Client: The target is dihydrodipicolinate reductase from Roseibium sp.: MTRLAALLIPTLIAGSALAAETRLSGGEITALLPEITAKTYDTFQTFSEDGSTDYRASGRPSTGRWRVEDNRYCSTWNTGGTPIWTCYEVLRDGDTLIWVDPNGERTVNTIERK

The starting antibody Fv, numbered sequentially along each chain, is: VH: EVQLVESGGGLVQPGGSLRLSCAASEFDISDYHMSWVRQAPGKGLEWVSVISALGRTYYADSVKGRFTISRDNSKNTLYLQMNSLRAEDTGVYYCARDKQGYFDYWGQGTLVTVSS VL: DIQMTQSPSSLSASVGDRVTITCQASQDVGLWLNWYQQKPGKAPKLLIFDITTLQTGVPSRFSASGSGTDFTFTISSLQPEDIATYYCHQSRNFRYTFGQGTRLEIK

Here is the predicted structure of the unmutated complex.
């Protein structure tokens, strides 16, 4: 018996929501990110092949650096201090791209070709 | 253990051509940027060219229009075609794996000598 | 292009000394600043990337700091095997440049 979430996943049950999602390899991340813009309701992020990334939340810009490590997307932000890197598993389902942080928390983006 | 092995260096006259190869093992070059870096005798390092994972190419001004970076992913091999060679192109040519802005593995280099 | 100027061009120091090398960029290089060691007759070896991050297997006596245009590389206690030339490298915007190198000798 499937839960109330029928064929598609309710947001409550981790893991069961991932049937359609594919984890990207490091090579797939490297090839994809420079070609897309990642968006949420009020955020916008672009990625350059040289490892730069520009992020805008509610019109406020941030700049940072990204790289791939161990099949994960890693980023740090230019705060003027020692860089602190955070690494994410990357899941893809069509035009949906998901960052999964070390605590398992998910950030869902819609992607568009640049 | 990642390995990069350059070959194709040698003695060539000014105006001549030479093709360098860099065979990679234990990783797929299509997943990384790949760079050529050269070093004239007794001098410092000079970046020459990079090919990105997506196949885009970039060159130092000193070689633009004369050198062509390329790769063959099926052979896991990076190339540098050098045309219209000049005496100032003399040096050891290294290939390097480029992790989006830093070179974590280097080959041992191949010597190119441009001399009459 | 971004010019990288290292200082000093060469230096001699004794085993156990603290050694400091500086690198100045003509423009802001952001986080795109790395350091390499090249021993005589050998290929370069990555020591530090992204300004401060030690490459795996690099001894903790090596460190670096800086931001923007001004960067510092330090060996806290010089060892005999540290005889080498050291290079800073900026890698912003696919127009890479190296500093001219700093040759380090042991007295």
């Amino acid at each position: 018996m499937t839960r109330l979430a029928a064929l598609l996943i309710p947001t409550l049950i981790a893991g069961s929501a991932l049937a359609a999602e594919t984890r990207l390899s490091g090579g797939e991340i490297t090839a994809l990110l420079p070609e897309i813009t990642a968006k949420t309701y009020d955020t916008f992020q672009t990625f350059s092949e040289d490892g730069s990334t520009d992020y805008r939340a509610s019109g406020r810009p941030s700049t940072g650096r990204w790289r791939v490590e161990d099949n994960r997307y890693c980023s740090t932000w230019n705060t003027g201090g020692t860089p602190i890197w955070t690494c994410y598993e990357v899941l893809r389902d069509g035009d949906t791209l998901i960052w999964v942080d070390p605590n398992g928390e998910r950030t869902v983006n819609t992607i568009e070709r640049k | 253990e990642v390995q990069l092995v350059e070959s194709g260096g040698g003695l060539v006259q000014p105006g001549g051509s030479l093709r360098l190869s860099c065979a990679a093992s234990e990783f797929d070059i299509s997943d990384y940027h790949m760079s050529w870096v050269r070093q004239a005798p007794g001098k410092g390092l000079e970046w020459v060219s990079v090919i990105s994972a997506l196949g885009r190419t970039y060159y130092a001004d000193s070689v633009k229009g004369r050198f062509t970076i390329s790769r063959d992913n099926s052979k896991n091999t990076l190339y540098l075609q050098m045309n219209s060679l000049r005496a100032e192109d003399t040096g050891v040519y290294y290939c390097a794996r480029d992790k989006q802005g830093y070179f974590d593995y280097w080959g041992q280099g191949t010597l190119v000598t441009v001399s009459s | 292009d971004i010019q990288m100027t290292q200082s000093p061009s060469s230096l001699s120091a004794s085993v156990g000394d603290r050694v400091t090398i500086t690198c100045q960029a003509s423009q802001d290089v952001g986080l795109w600043l790395n350091w390499y060691q090249q021993k005589p007759g050998k290929a370069p070896k990555l020591l530090i990337f992204d300004i401060t991050t030690l490459q795996t297997g690099v001894p903790s006596r090596f460190s670096a700091s800086g931001s923007g245009t001004d960067f510092t590389f330090t060996i806290s206690s010089l060892q005999p095997e540290d005889i080498a030339t050291y290079y800073c490298h900026q890698s912003r915007n696919f127009r890479y440049t190296f500093g001219q190198g700093t040759r380090l000798e042991i007295k």

Consultant: All structures and binding effects here are computed predictions that only experiments could confirm.

Client: The first mutant has threonine in place of VH Ser52, which hydrogen-bonds to target Glu49, and glycine in place of VL Asn93, whose backbone bonds to target Asp50. Is it a predicted upgrade or downgrade?

Consultant: An upgrade, so it becomes the parent sequence. VH Thr52 keeps the hydrogen bond and also packs against target Glu49, while VL Gly93 only grazes target Asp50. Threonine's extra methyl may improve the fit, but the two mutations' effects cannot be separated.

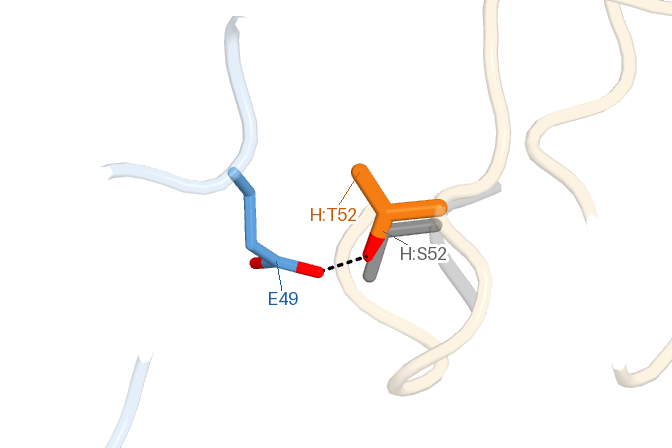
Threonine in place of VH Ser52 beside target Glu49, with the old side chain gray, the new one orange and the target blue. The close-ups each come from a single predicted structure, whose polar contacts are dashed; a bond that most other predictions lack is treated as absent in the text.

Client: Consider phenylalanine in place of VL Trp32, which rests against target Ser52 and Arg65. Does it raise, lower or preserve predicted binding?

Consultant: It roughly preserves it, and the parent sequence stays. Phenylalanine touches target Gly51, Ser52 and Arg65, and the VL Gly93 backbone gains a bond to target Asp50. The smaller ring seems sufficient for this patch.

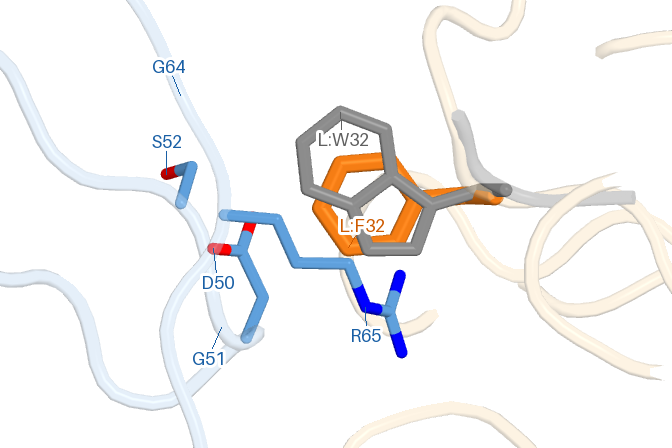
Phenylalanine in place of VL Trp32, near target Gly51, Ser52 and Arg65.

Client: VL Phe94 lies against target Glu49 and Asp50. Could tryptophan in its place boost affinity?

Consultant: No, predicted binding falls sharply, so phenylalanine stays. The mutant has no reliable bound structure; the larger ring may not fit.

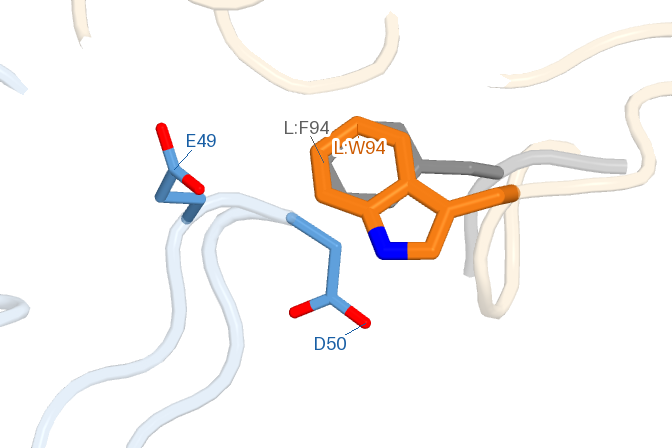
Tryptophan in place of VL Phe94, near target Glu49 and Asp50.

Client: VH Leu54 touches target Ala31, Pro34, Glu35 and Glu49. VL Asp50 salt-bridges target Arg65 and Arg67, and both touches and hydrogen-bonds to Trp85. With isoleucine in place of that leucine and glycine in place of that aspartate, where does the mutant stand?

Consultant: Far behind the parent sequence in predicted binding, so both are dropped. Its placement on the target is uncertain. Altered branching could spoil the packing, and glycine removes a charge and may loosen the loop, but neither can be singled out.

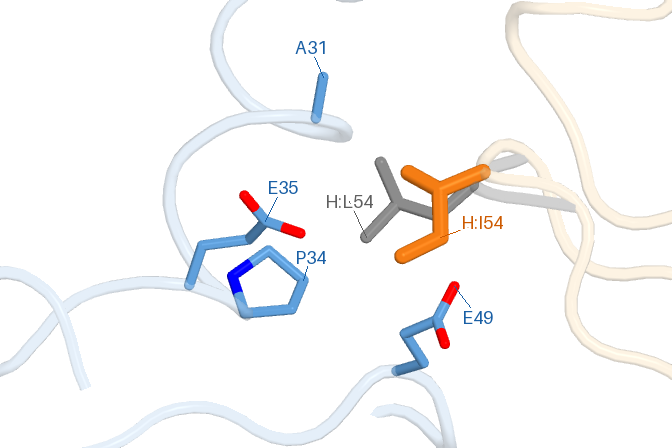
Isoleucine in place of VH Leu54, overlaid on the parent's pose near target Ala31, Pro34, Glu35 and Glu49.

Client: Is arginine in place of VH Tyr102, which only brushes target Arg65 and Arg67, an upgrade or a downgrade?

Consultant: A predicted downgrade, so tyrosine remains. No dependable contacts emerge, though a positive charge near two target arginines would plausibly be repelled.

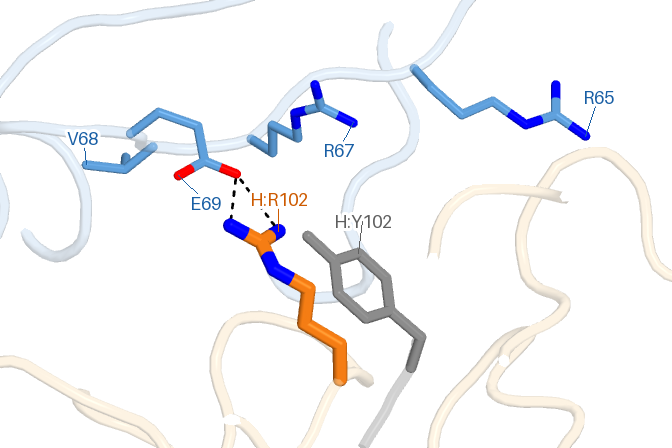
Arginine in place of VH Tyr102, near target Arg65, Arg67, Val68 and Glu69.

Client: Consider asparagine in place of VH Asp31, which touches target Gly27, with aspartate in place of VL Asn34, which has no consistent target contact. Does that raise, lower or preserve binding?

Consultant: It raises predicted binding, and both join the parent sequence. VH Asn31 only skims target Gly27 and Thr30, and VL Asp34 has no stable partner on the target, so the contacts do not explain the gain.

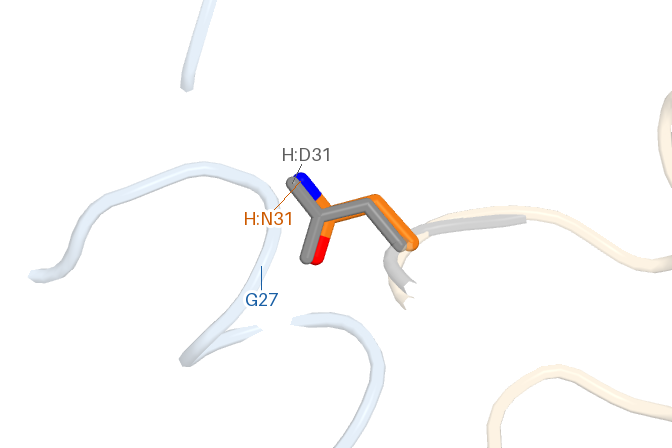
Asparagine in place of VH Asp31, near target Gly27.

Client: VH Gln100 hydrogen-bonds to the target's Glu49 backbone, touches its Gly51, and uses its own backbone to bond to target Arg65. Could asparagine in its place boost binding?

Consultant: No, a large loss is predicted, and glutamine stays. No convincing complex emerges. Asparagine offers the same amide on a chain one carbon shorter, so reach probably matters.

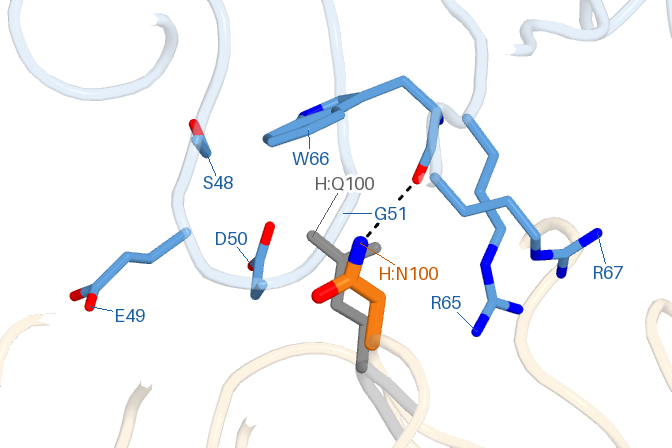
Asparagine in place of VH Gln100, near target Glu49, Gly51 and Arg65.

Client: Where does tyrosine in place of VL Phe94, the ring against target Glu49 and Asp50, stand relative to the parent sequence?

Consultant: Far behind in the predictions, with no trustworthy binding geometry, so it is dropped. Tyrosine and tryptophan both add bulk and a polar group, suggesting a snug site that suits a plain phenyl ring.

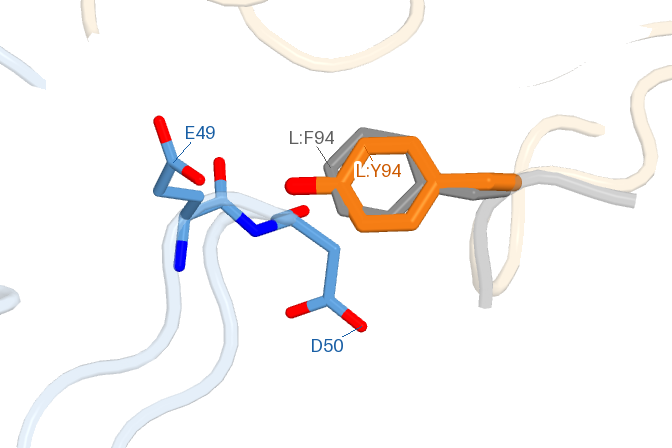
Tyrosine in place of VL Phe94, near target Glu49 and Asp50.

Client: Is serine in place of VL Asp50, which salt-bridges target Arg65 and Arg67, an upgrade or a downgrade?

Consultant: A predicted upgrade, and it is carried forward. Serine hydrogen-bonds to target Arg65 and sits against Trp85. VH Gln100 loses its bond to the target's Glu49 backbone but meets its Trp66, while VL Leu31 reaches target Asn78 and VL Phe49 reaches target Trp85. A small polar residue may allow closer packing that outweighs the lost salt bridges.

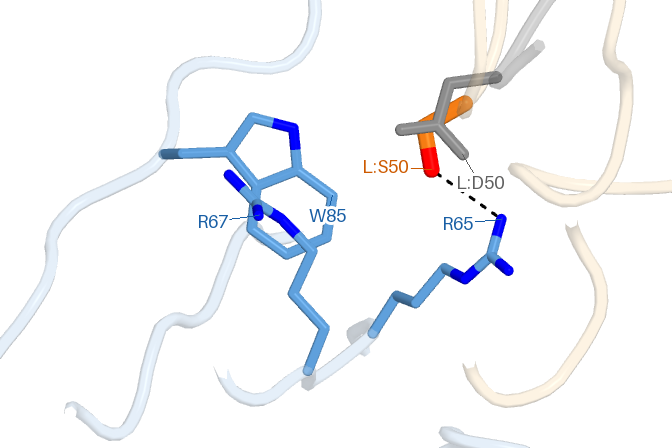
Serine in place of VL Asp50, near target Arg65, Arg67 and Trp85.

Client: Consider tyrosine in place of VH Gly101, which grazes target Arg65, with arginine in place of VL Ser50, which contacts target Arg65 and Trp85. Does binding rise, fall or hold?

Consultant: It is predicted to fall steeply, and neither is kept. The mutant cannot be placed with confidence. Either large side chain could crowd the interface, and arginine could also repel the target's arginines.

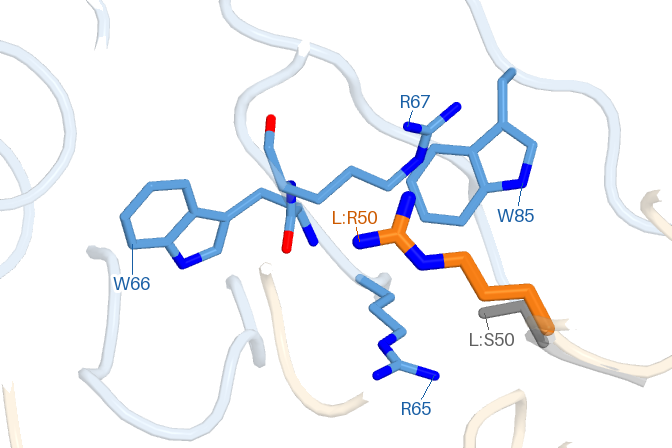
Arginine in place of VL Ser50, overlaid on the parent's pose near target Arg65, Trp66, Arg67 and Trp85.

Client: VL Trp32 now bonds to the target's Asp50 backbone and covers its Gly51, Ser52 and Arg65. Could phenylalanine in its place boost binding in this parent sequence?

Consultant: Yes, predicted binding improves, and the mutation is kept. Phenylalanine gives up the hydrogen bond but retains the packing, and VL Asp34 gains a salt bridge to target Arg65. The smaller ring may let those charges meet. That aspartate is absent from the earlier phenylalanine mutant, which could explain its neutral result.

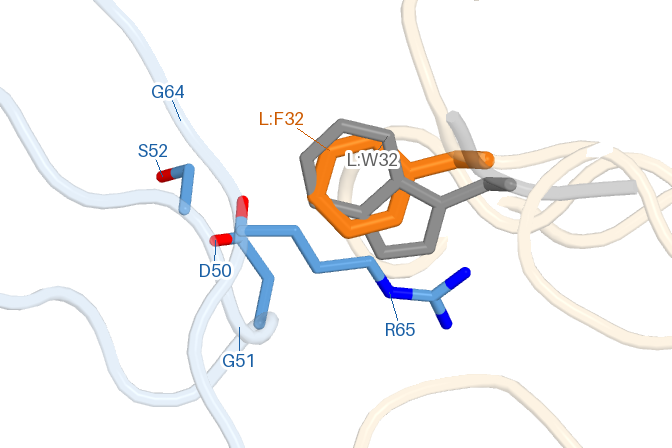
Phenylalanine in place of VL Trp32, near target Asp50, Gly51, Ser52 and Arg65.

Client: VL Leu31 touches target Gly64, Arg65, Thr76, Trp77, Asn78 and Pro83, its backbone bonding to Arg65. VL Phe49 lies against target Arg67 and Trp85. Where does a mutant stand with methionine in place of that leucine and glutamate in place of that phenylalanine?

Consultant: Far behind in modelled binding, so the parent sequence stays. Methionine keeps the backbone bond but packs only against target Thr76 and Pro83, while glutamate trades ring packing for a salt bridge to target Arg67. Hydrogen bonds shift elsewhere, and VL Asp34 loses its bridge. Poorer packing at either site may be responsible.

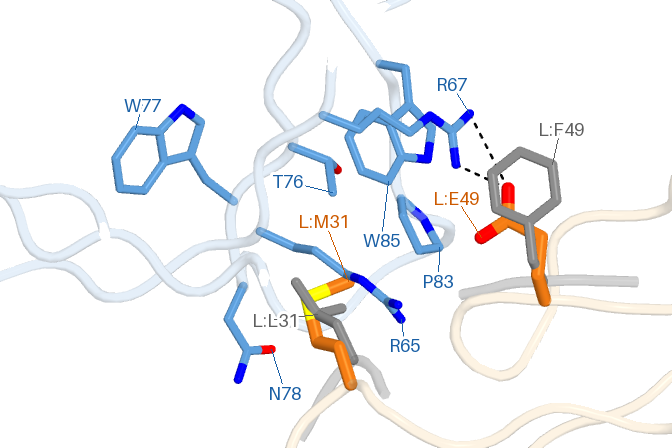
Methionine in place of VL Leu31 and glutamate in place of VL Phe49, near target Arg65, Arg67, Thr76, Pro83 and Trp85.

Client: Take glutamine in place of VH His33, which bonds to the target's Glu49 backbone, and tyrosine in place of VL Phe49, which touches target Arg67 and Trp85. Upgrade or downgrade?

Consultant: A large predicted downgrade, and both are discarded. Glutamine scarcely reaches target Glu49, whereas tyrosine keeps the packing and adds a hydrogen bond to target Arg67. That points toward the lost histidine bond, without clearing tyrosine.

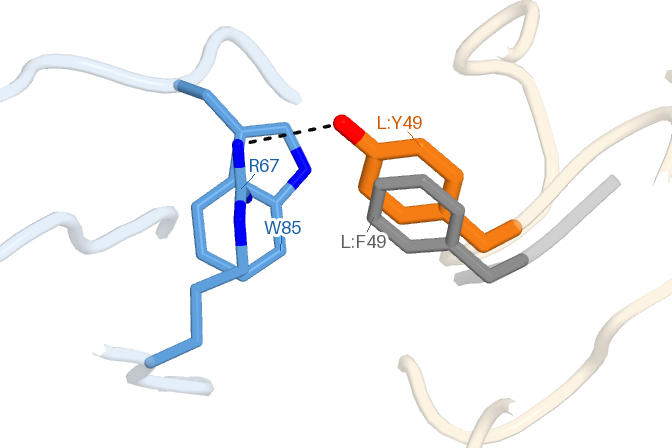
Tyrosine in place of VL Phe49, near target Arg67 and Trp85.

Client: Consider tyrosine in place of VH Arg56, which salt-bridges target Glu35 and Glu49. Does it raise, lower or preserve binding?

Consultant: It greatly lowers predicted binding, so arginine stays. Tyrosine only brushes target Glu49. VH His33, Leu54 and Gln100 gain contacts with that glutamate, but these apparently cannot replace the charge pairing.

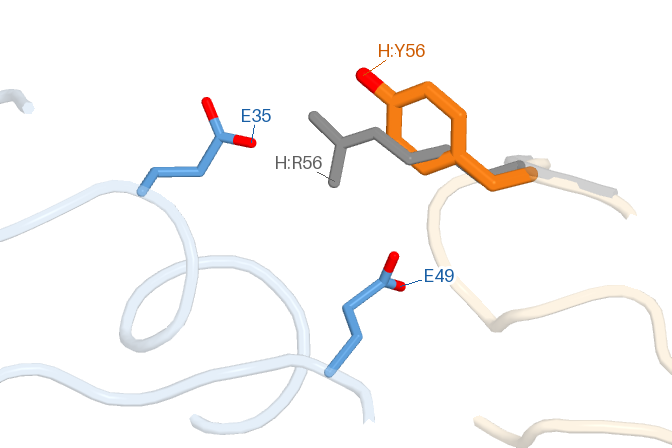
Tyrosine in place of VH Arg56, near target Glu35 and Glu49.

Client: VH Leu54 nestles among target Ala31, Pro34, Glu35 and Glu49, and VL Thr53 touches and hydrogen-bonds to target Trp85. Could arginine in place of that leucine and tryptophan in place of that threonine boost affinity?

Consultant: No, binding is expected to be much weaker, and neither is kept. Arginine gains a salt bridge to target Glu35 but loses Pro34; tryptophan still touches target Trp85 but loses the hydrogen bond. Either loss, or the added bulk, could be the cause.

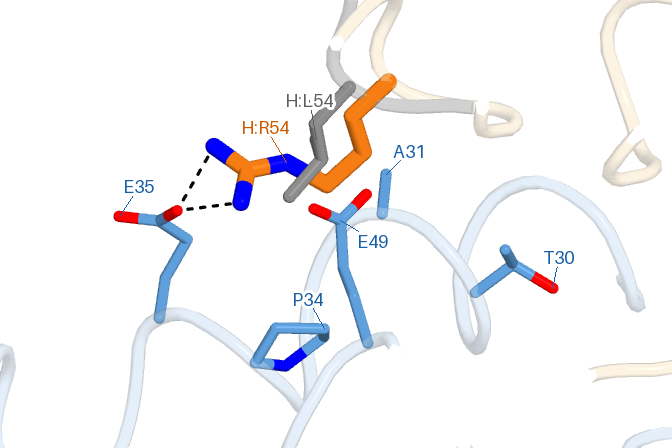
Arginine in place of VH Leu54, near target Ala31, Pro34, Glu35 and Glu49.

Client: Which design is best overall?

Consultant: The one carrying VH Asn31 and Thr52 with VL Phe32, Asp34, Ser50 and Gly93. Its interface is confidently modelled, and its predicted binding is far better than the starting design's: VH: EVQLVESGGGLVQPGGSLRLSCAASEFDISNYHMSWVRQAPGKGLEWVSVITALGRTYYADSVKGRFTISRDNSKNTLYLQMNSLRAEDTGVYYCARDKQGYFDYWGQGTLVTVSS VL: DIQMTQSPSSLSASVGDRVTITCQASQDVGLFLDWYQQKPGKAPKLLIFSITTLQTGVPSRFSASGSGTDFTFTISSLQPEDIATYYCHQSRGFRYTFGQGTRLEIK

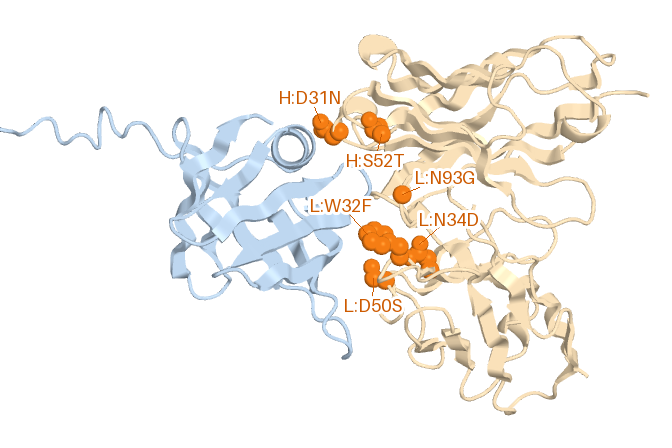
The final complex, with the target pale blue, the binder pale orange and side chains that differ from the start as orange spheres.

Client: What does this target want from a binder?

Consultant: Around target Glu35 and Glu49, the predictions favor a positive charge at VH Arg56, hydrogen bonding from VH His33 and Thr52, and nonpolar packing from VH Leu54 and VL Phe94. Around target Arg65, Arg67 and Trp85, they favor the reach of VH Gln100, a small polar VL Ser50, and a compact VL Phe32 ring alongside acidic VL Asp34. VH Tyr102 and VL Leu31, Phe49 and Thr53 supply the surrounding packing.

The evidence is clearest where mutations come singly, at VH 56, 100 and 102 and VL 32, 50 and 94. The predictions argue against enlarging VL Phe94, shortening VH Gln100, removing the charge of VH Arg56, or placing positive charge beside the target's arginines. They also favor judging each mutation in context, since a new salt bridge need not help, and a neutral mutation can become useful once its neighbors change.